The target is a ubiquitin-like domain-containing protein from Lachnospiraceae.

Target sequence: MKITITFKNGNTGESYDIAMDSRQRIETTLRVMKENLPGSMEGIGDRPQLRSDRTGRRLSEQSTYEESHIYTGDILLVSGEKDKK

Starting nanobody, numbered sequentially along the chain: EVQLVESGGGLVQPGGSLRLSCAASGRTSDLDIMAWYRQAPGKGRELVAGIHRLGIEIYADSVKGRFTISRDNAKNTLYLQMNSLRPEDTAVYYCAAIDSVVRDRNRLRSEYMHYWGQGTLVTVSS

The two are predicted to dock like this:
């Protein structure tokens, strides 16, 4: 099923509407964005933290949008690993 | 090589709709991304929408909810359906593409697009 969501970079605040089949893994979106629109991934690095803005739940990039219960209108918040000790 | 030819531009009133077409010819089977860009008078060229061969569509925030990109692979044609048009959408619209052999990063920036059409003018005015 085709869904349209907001891809939001939590480090820069930039957002994009994206659409895809909900059976696609979230990692495919991350790869496409990194390879083709790397500004959308600025500050995120190799270990993105994924979160549903609607639920606050942390998500796995190996899961599909469908398995993660992400629907049209949702915001996928993508952020980088925070600087820690 | 790939050639891209846009059509469908014109004059339309605010709130109206247009559908742009981009016919692709040549070695189109290797295209990873096709996209629409626009350039308004006095401004830089900006991404409007892109579509990846894996089916991911990407939209600029300024056109969200109003524009829809699509591709008909059988006809090698890229479309942009533009609804709820505003005077700010007035620009020359360009079709662009990049193939899988290009390895540069940031492939949706206009500086890295390999193929370009000539552009089609869209004017939104009363």
């Amino acid at each position: 099923m085709k869904i349209t969501i907001t891809f939001k970079n939590g480090n820069t605040g930039e957002s994009y509407d994206i659409a895809m089949d909900s059976r696609q893994r979230i990692e495919t979106t991350l790869r496409v964005m990194k390879e083709n629109l790397p500004g959308s991934m600025e500050g995120i690095g190799d270990r993105p933290q994924l979160r549903s803005d609607r639920t606050g739940r942390r998500l796995s990039e190996q899961s599909t949008y469908e398995e993660s219960h992400i629907y049209t209108g949702d915001i996928l918040l993508v952020s980088g690993e925070k600087d820690k000790k | 090589e790939v050639q891209l030819v846009e059509s469908g531009g014109g004059l339309v009133q605010p709130g109206g709709s247009l559908r742009l077409s981009c016919a692709a010819s040549g070695r189109t089977s290797d295209l990873d991304i096709m996209a629409w860009y626009r350039q308004a008078p006095g401004k830089g060229r900006e991404l409007v929408a892109g579509i990846h061969r894996l089916g991911i569509e990407i939209y600029a925030d300024s056109v969200k909810g109003r524009f829809t990109i699509s591709r008909d692979n059988a006809k090698n044609t890229l479309y942009l359906q533009m609804n709820s048009l505003r005077p700010e959408d007035t620009a020359v619209y360009y079709c662009a593409a990049i193939d899988s052999v290009v390895r540069d990063r940031n492939r949706l920036r206009s500086e890295y697009m390999h193929y370009w059409g000539q552009g089609t003018l869209v004017t939104v005015s009363s």

Every structure and binding outcome described here is computed rather than measured.

The first trial assesses a binder with isoleucine in place of Glu57, asparagine in place of Asp104 and valine in place of Asn106; it is predicted to bind far less strongly than the starting design. In CDR2, isoleucine keeps the backbone hydrogen bond to target Ala19 but cannot reproduce glutamate's salt bridge with target Lys2. In CDR3, Val106 only grazes target Pro38, and binder Arg107 loses a hydrogen bond to target Asn36. Any of these losses could contribute.

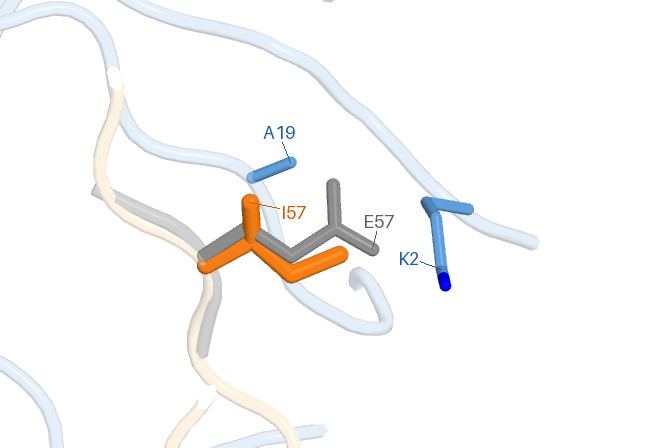
Isoleucine in place of Glu57 beside target Lys2 and Ala19, with the old side chain gray, the new one orange and target residues blue. Throughout, dashed lines are the polar contacts of just the one model drawn; some don't hold up in repeat predictions, and the text doesn't count them.

With valine in place of Thr28 and proline in place of Asn106, the binder's predicted engagement of the target persists essentially unchanged. Position 28, in CDR1, has no lasting contact either way, and proline rests against target Pro38 as asparagine does. Neither mutation is kept.

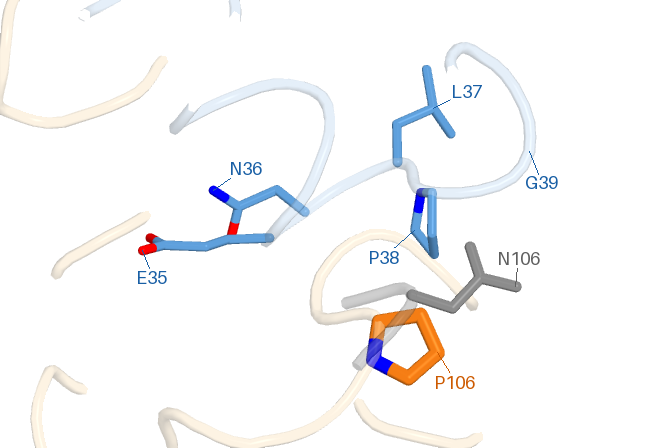
Proline in place of Asn106, with the target stretch from Glu35 to Gly39.

The binder is changed by valine in place of Ile56, histidine in place of Tyr59 and methionine in place of Leu108. What follows for predicted binding is severe impairment. Ile56 lies against target Gln24, Thr28, Thr29 and Val32, whereas the shorter valine reaches only Val32. His59 keeps the backbone bond to target Asp17 but loses the packing there. Met108 shifts to target Pro38, giving up leucine's backbone bond to Asn36 and its contact with Asn36 and Leu37.

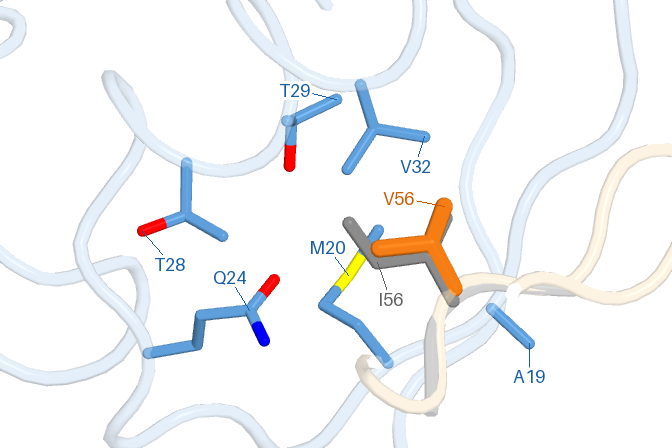
Valine in place of Ile56, near target Gln24, Thr28, Thr29 and Val32.

In the variant with leucine in place of His52, the modelled bond with the target is far weaker than in the running best. This CDR2 residue still meets target Val32 and now reaches Asn36, but other contacts give way: binder Ile56 leaves target Thr28, binder Asn106 leaves target Pro38, and binder Arg107 loses its backbone bond to target Asn36. A branched side chain may seat the target helix less well than a flat ring does.

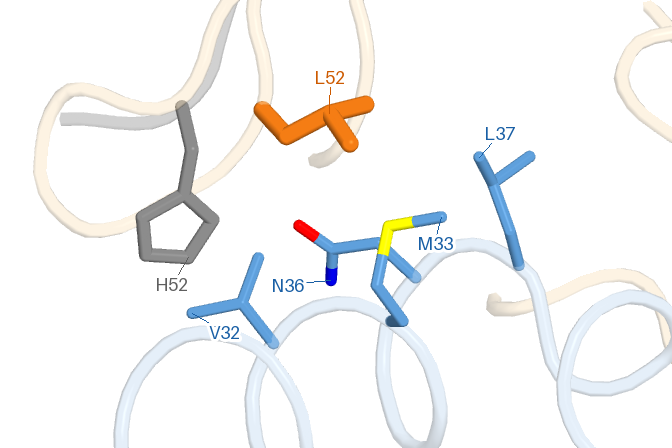
Leucine in place of His52, with target Val32, Met33, Asn36 and Leu37.

Binding is next assessed for tyrosine in place of Ile56; the variant is expected to bind less strongly than the running best. Tyrosine retains isoleucine's contacts, extends to target Met20 and hydrogen-bonds to target Thr29, while binder Arg107 loses a hydrogen bond to target Asn36. Accommodating the larger ring may cost more than its local contacts return.

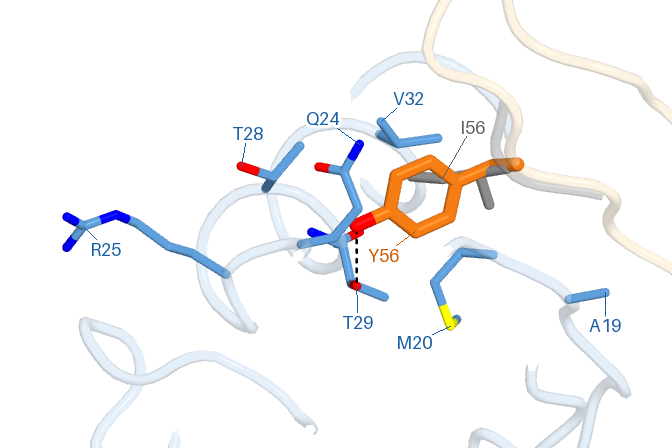
Tyrosine in place of Ile56, among target Met20, Gln24, Thr28, Thr29 and Val32.

With asparagine in place of Ile58, tyrosine in place of Asn106 and leucine in place of Arg109, predicted engagement wanes sharply. The variant cannot be placed reliably on the target, so its contacts are unknown. Binder Ile58 ordinarily sits against target Ile18 and Met33, a nonpolar patch that probably suits an amide poorly, although the CDR3 mutations may share responsibility.

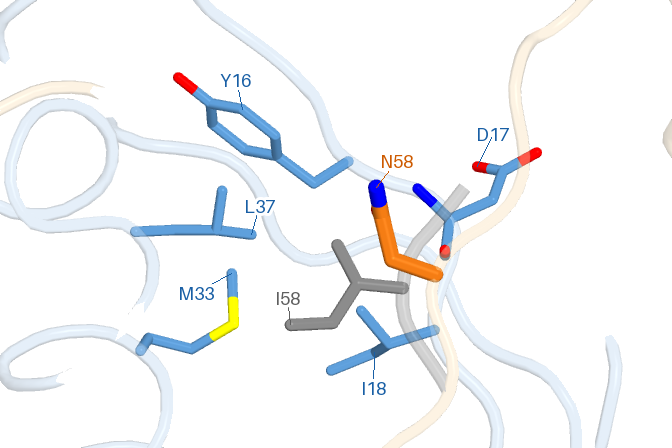
Asparagine in place of Ile58, with target Ile18, Met33 and Leu37.

The binder receives valine in place of Ile33, glutamate in place of Asp104 and proline in place of Ser110. What follows is enhancement of predicted binding, and this variant replaces the starting design as the running best. The mutated residues themselves touch little: Val33, in CDR1, draws back from target Asn36, Glu104 only brushes target Glu35, and Pro110 has no steady partner. Binder Arg107, however, gains a salt bridge with target Glu35. The mutations may position CDR3 more favorably, but none can be credited alone.

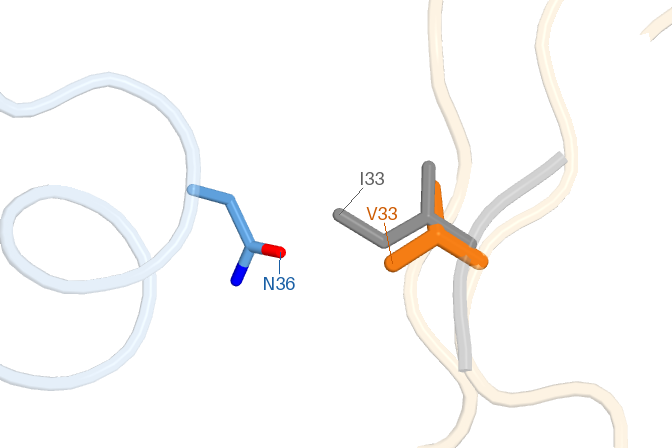
Valine in place of Ile33, beside target Asn36.

In the variant with phenylalanine in place of Ile58, the computed bond with the target is about as strong as in the running best. The ring stays against target Ile18 and exchanges Met33 for Val32 and Leu37, while binder Arg109 gains contact with target Pro38. The patch appears to accept either hydrophobic shape, and the running best stands.

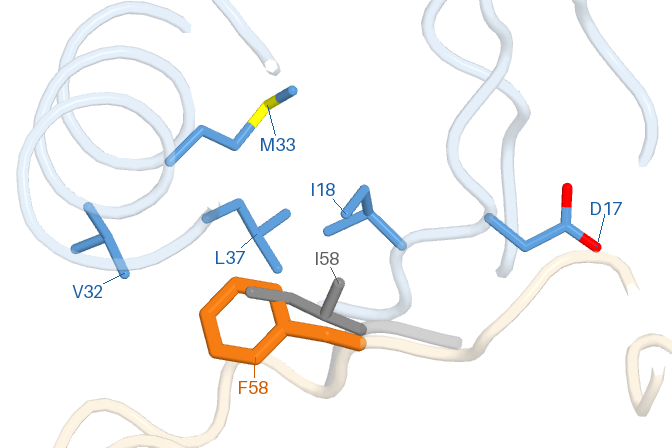
Phenylalanine in place of Ile58, with target Ile18, Val32, Met33 and Leu37.

The next trial assesses tyrosine in place of Ile56 together with arginine in place of Glu57; the variant is predicted to bind far less strongly than the running best. Tyrosine again hydrogen-bonds to target Thr29, but arginine puts a positive charge near target Lys2, where glutamate forms a salt bridge. Binder Leu54 also loses its backbone bond to target Gln24. Repulsion plausibly adds to the penalty seen earlier with tyrosine alone.

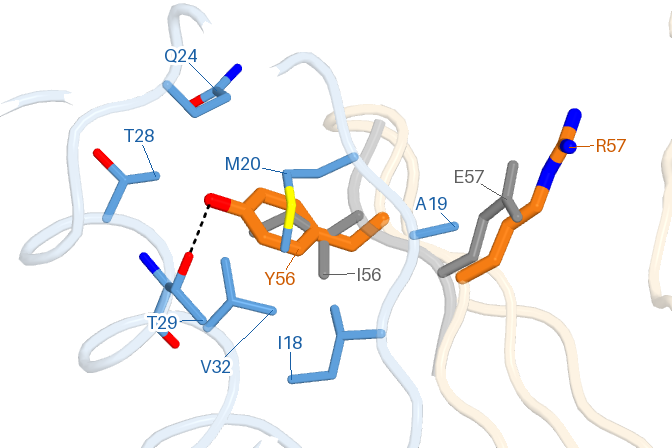
Tyrosine in place of Ile56 and arginine in place of Glu57, with target Ala19, Met20, Thr29 and Val32.

With isoleucine in place of Val33, valine in place of Glu104 and serine in place of His114, modelled engagement wanes. Binder Ile33 recovers its contact with target Asn36, while positions 104 and 114 still touch the target little or not at all. The salt bridge from binder Arg107 to target Glu35 disappears, which supports the idea that it contributes to the earlier gain.

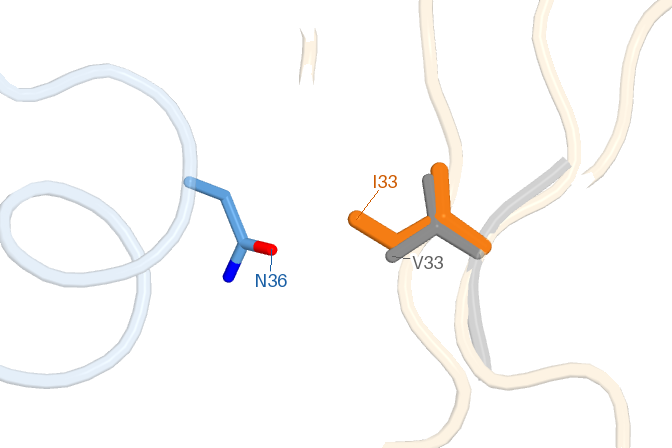
Isoleucine in place of Val33, beside target Asn36.

The binder is changed only by histidine in place of Tyr59. What follows for predicted binding is impairment. The backbone hydrogen bond to target Asp17 survives, but the smaller ring no longer lies against that residue. Backbone pairing with this target strand thus seems to be only part of what tyrosine supplies.

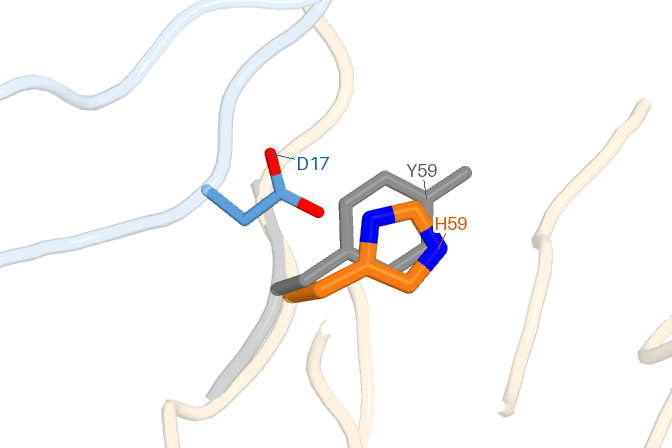
Histidine in place of Tyr59, beside target Asp17.

In the variant with proline in place of Asn106 and leucine in place of Tyr112, the predicted bond is about as strong as in the running best. Proline keeps the contact with target Pro38 but loses the backbone bond that Asn106 now makes to target Glu35. Binder Arg105 forms a salt bridge with that glutamate, perhaps in compensation, and position 112 has no lasting contact. The pair is not carried forward.

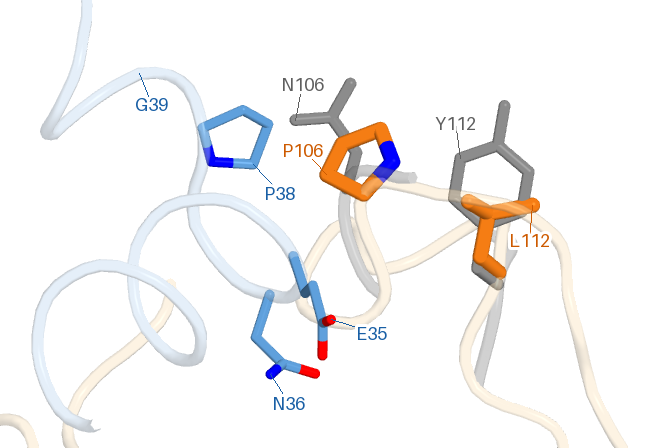
Proline in place of Asn106 and leucine in place of Tyr112, with target Glu35, Asn36 and Pro38.

Binding is assessed for valine in place of Ile56, arginine in place of Val101 and aspartate in place of Pro110; the variant is computed to bind less strongly than the running best. Val56 again reaches only target Val32. Neither mutated CDR3 residue holds the target, yet binder Asn106 and Arg107 lose their bonds to target Glu35, and Arg107 its hydrogen bond to target Asn36. Both reduced packing and a shifted loop may matter.

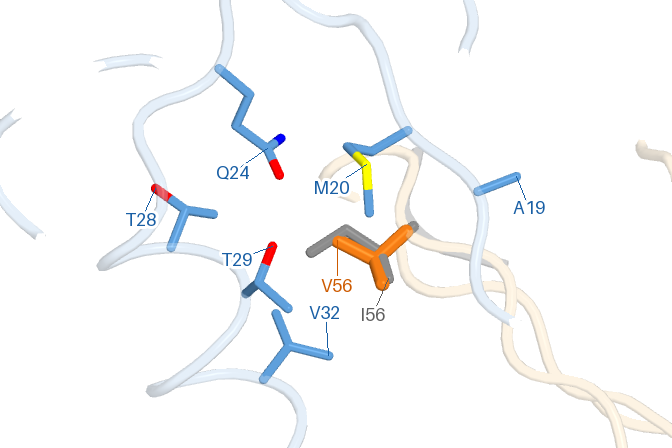
Valine in place of Ile56, with target Gln24, Thr28, Thr29 and Val32.

With phenylalanine in place of Gly55, tryptophan in place of Glu57 and glutamine in place of Leu108, expected engagement falls steeply. No dependable arrangement of the complex emerges. The mutations add bulk to CDR2, remove the charge that pairs with target Lys2 and make polar a side chain that rests on target Asn36 and Leu37. Their effects cannot be separated.

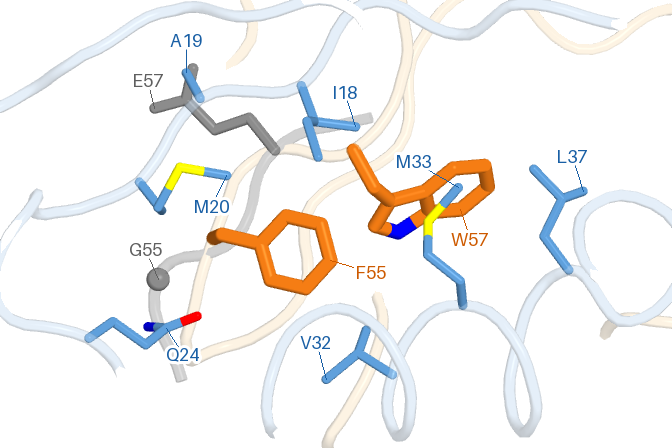
Tryptophan in place of Glu57 and phenylalanine in place of Gly55, with target Ile18, Ala19, Met20 and Gln24.

The binder takes aspartate in place of Glu57, alanine in place of Ile58 and serine in place of Arg107. What follows is severe impairment of predicted binding, with the docking again uncertain. Each mutation shortens an interface side chain. Aspartate may fall short of target Lys2, alanine offers little surface to target Ile18 and Met33, and serine cannot form a salt bridge with target Glu35.

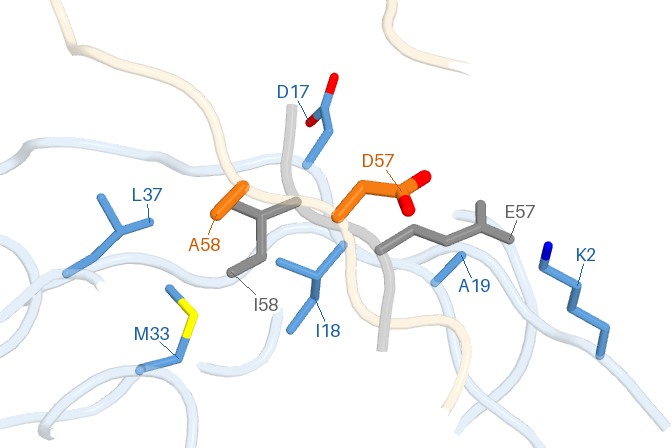
Aspartate in place of Glu57 and alanine in place of Ile58, with target Lys2, Ile18, Ala19 and Met33.

In the variant with glycine in place of His52, the modelled bond is far weaker than in the running best. Removing the side chain abolishes the contact with target Val32 and may leave a gap or loosen CDR2. Since leucine also fares badly here despite touching Val32, the site appears to need histidine's particular shape or polarity.

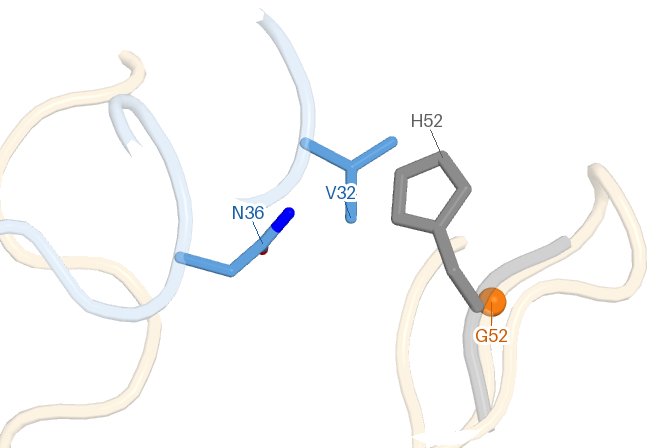
Glycine in place of His52, with target Val32 and Asn36.

Binding is assessed for leucine in place of Gly55; the variant is predicted to bind less strongly than the running best. Both residues merely skim target Ala19 and Met20, so the contacts do not explain the result. Glycine may permit a backbone turn in CDR2 that leucine strains.

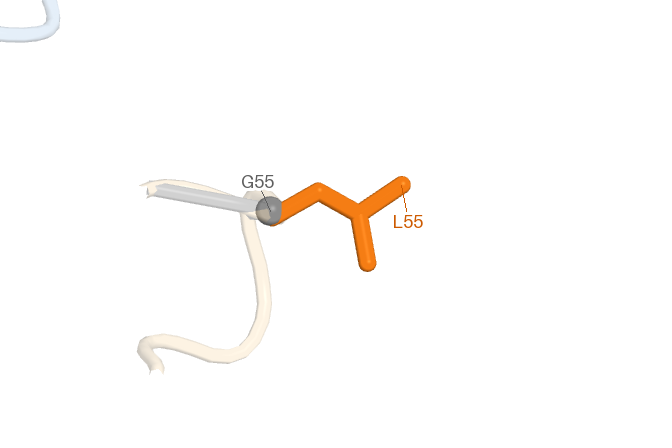
Leucine in place of Gly55, with no target residue near enough to be drawn.

With phenylalanine in place of Ile58 and proline in place of Asn106, predicted engagement intensifies, and both mutations enter the running best. Phe58 trades target Ile18 and Met33 for Val32 and Leu37. Pro106 gives up the backbone bond to target Glu35 but lies along Asn36, Leu37 and Pro38. Binder Asp61 gains a hydrogen bond to target Ser15 and binder Arg105 meets target Glu35, while binder Leu54 and Ile56 release target Gln24 and Thr28, respectively. Neither mutation brings a gain in its earlier trials, so the two may cooperate, perhaps around target Leu37.

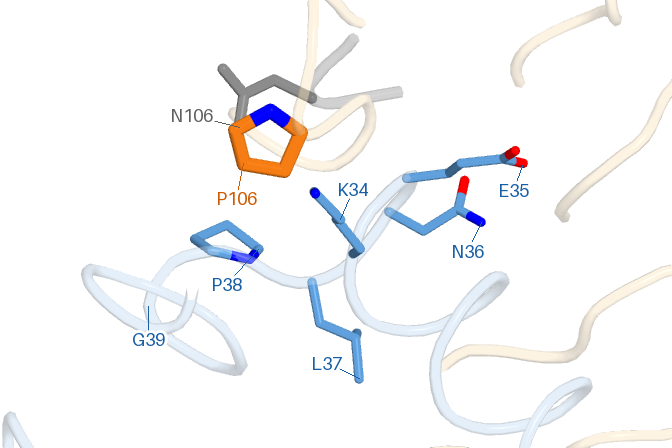
Proline in place of Asn106, with the target stretch from Lys34 to Gly39.

The binder is changed by valine in place of Met113. What follows for computed binding is enhancement, and the mutation is kept. Neither residue makes lasting contact with the target. Binder Leu108 gains contact with target Pro38 as binder Phe58 leaves target Val32, an exchange that does not clearly explain the gain. An indirect effect on the shape of CDR3 is possible.

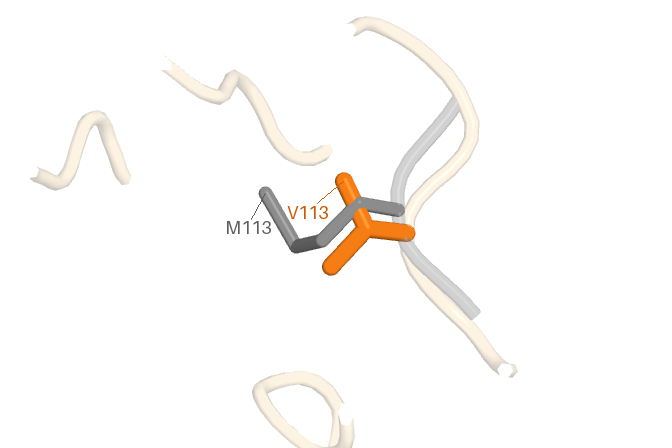
Valine in place of Met113, with no target residue near enough to be drawn.

This variant is the overall best and is predicted to bind far better than the starting nanobody. It carries the mutations to Val33, Phe58, Glu104, Pro106, Pro110 and Val113.

Final sequence: EVQLVESGGGLVQPGGSLRLSCAASGRTSDLDVMAWYRQAPGKGRELVAGIHRLGIEFYADSVKGRFTISRDNAKNTLYLQMNSLRPEDTAVYYCAAIDSVVRERPRLRPEYVHYWGQGTLVTVSS

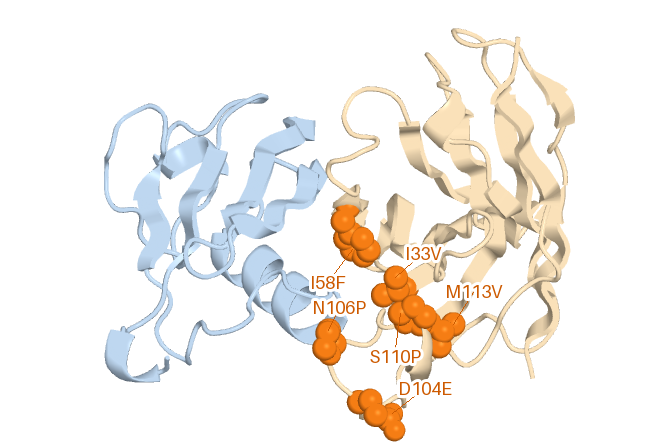
The whole final complex, with the target pale blue, the binder pale orange and the side chains that differ from the start as orange spheres.

The predictions favor a binder whose CDR2 pairs its backbone with the target strand at Asp17 and Ala19 while its side chains cover the neighboring helix. On the binder, this means histidine at 52 against target Val32, glycine at 55, a medium-sized hydrophobic isoleucine at 56, an acidic glutamate at 57 facing target Lys2, and tyrosine's broad ring at 59 against target Asp17. Position 58 is best kept large and nonpolar, with phenylalanine preferred when proline occupies 106.

In CDR3, they favor a hold on target Glu35 through Pro38 by Pro106, Arg107 and Leu108, although the evidence for these comes from combined mutations. Positions without direct contact also merit attention, as valine at 113 shows. The predictions disfavor leucine or glycine at 52, bulk at 55, tyrosine at 56 and histidine at 59. They also disfavor combinations that shorten position 56, replace the glutamate at 57, or put a small or polar side chain at 58.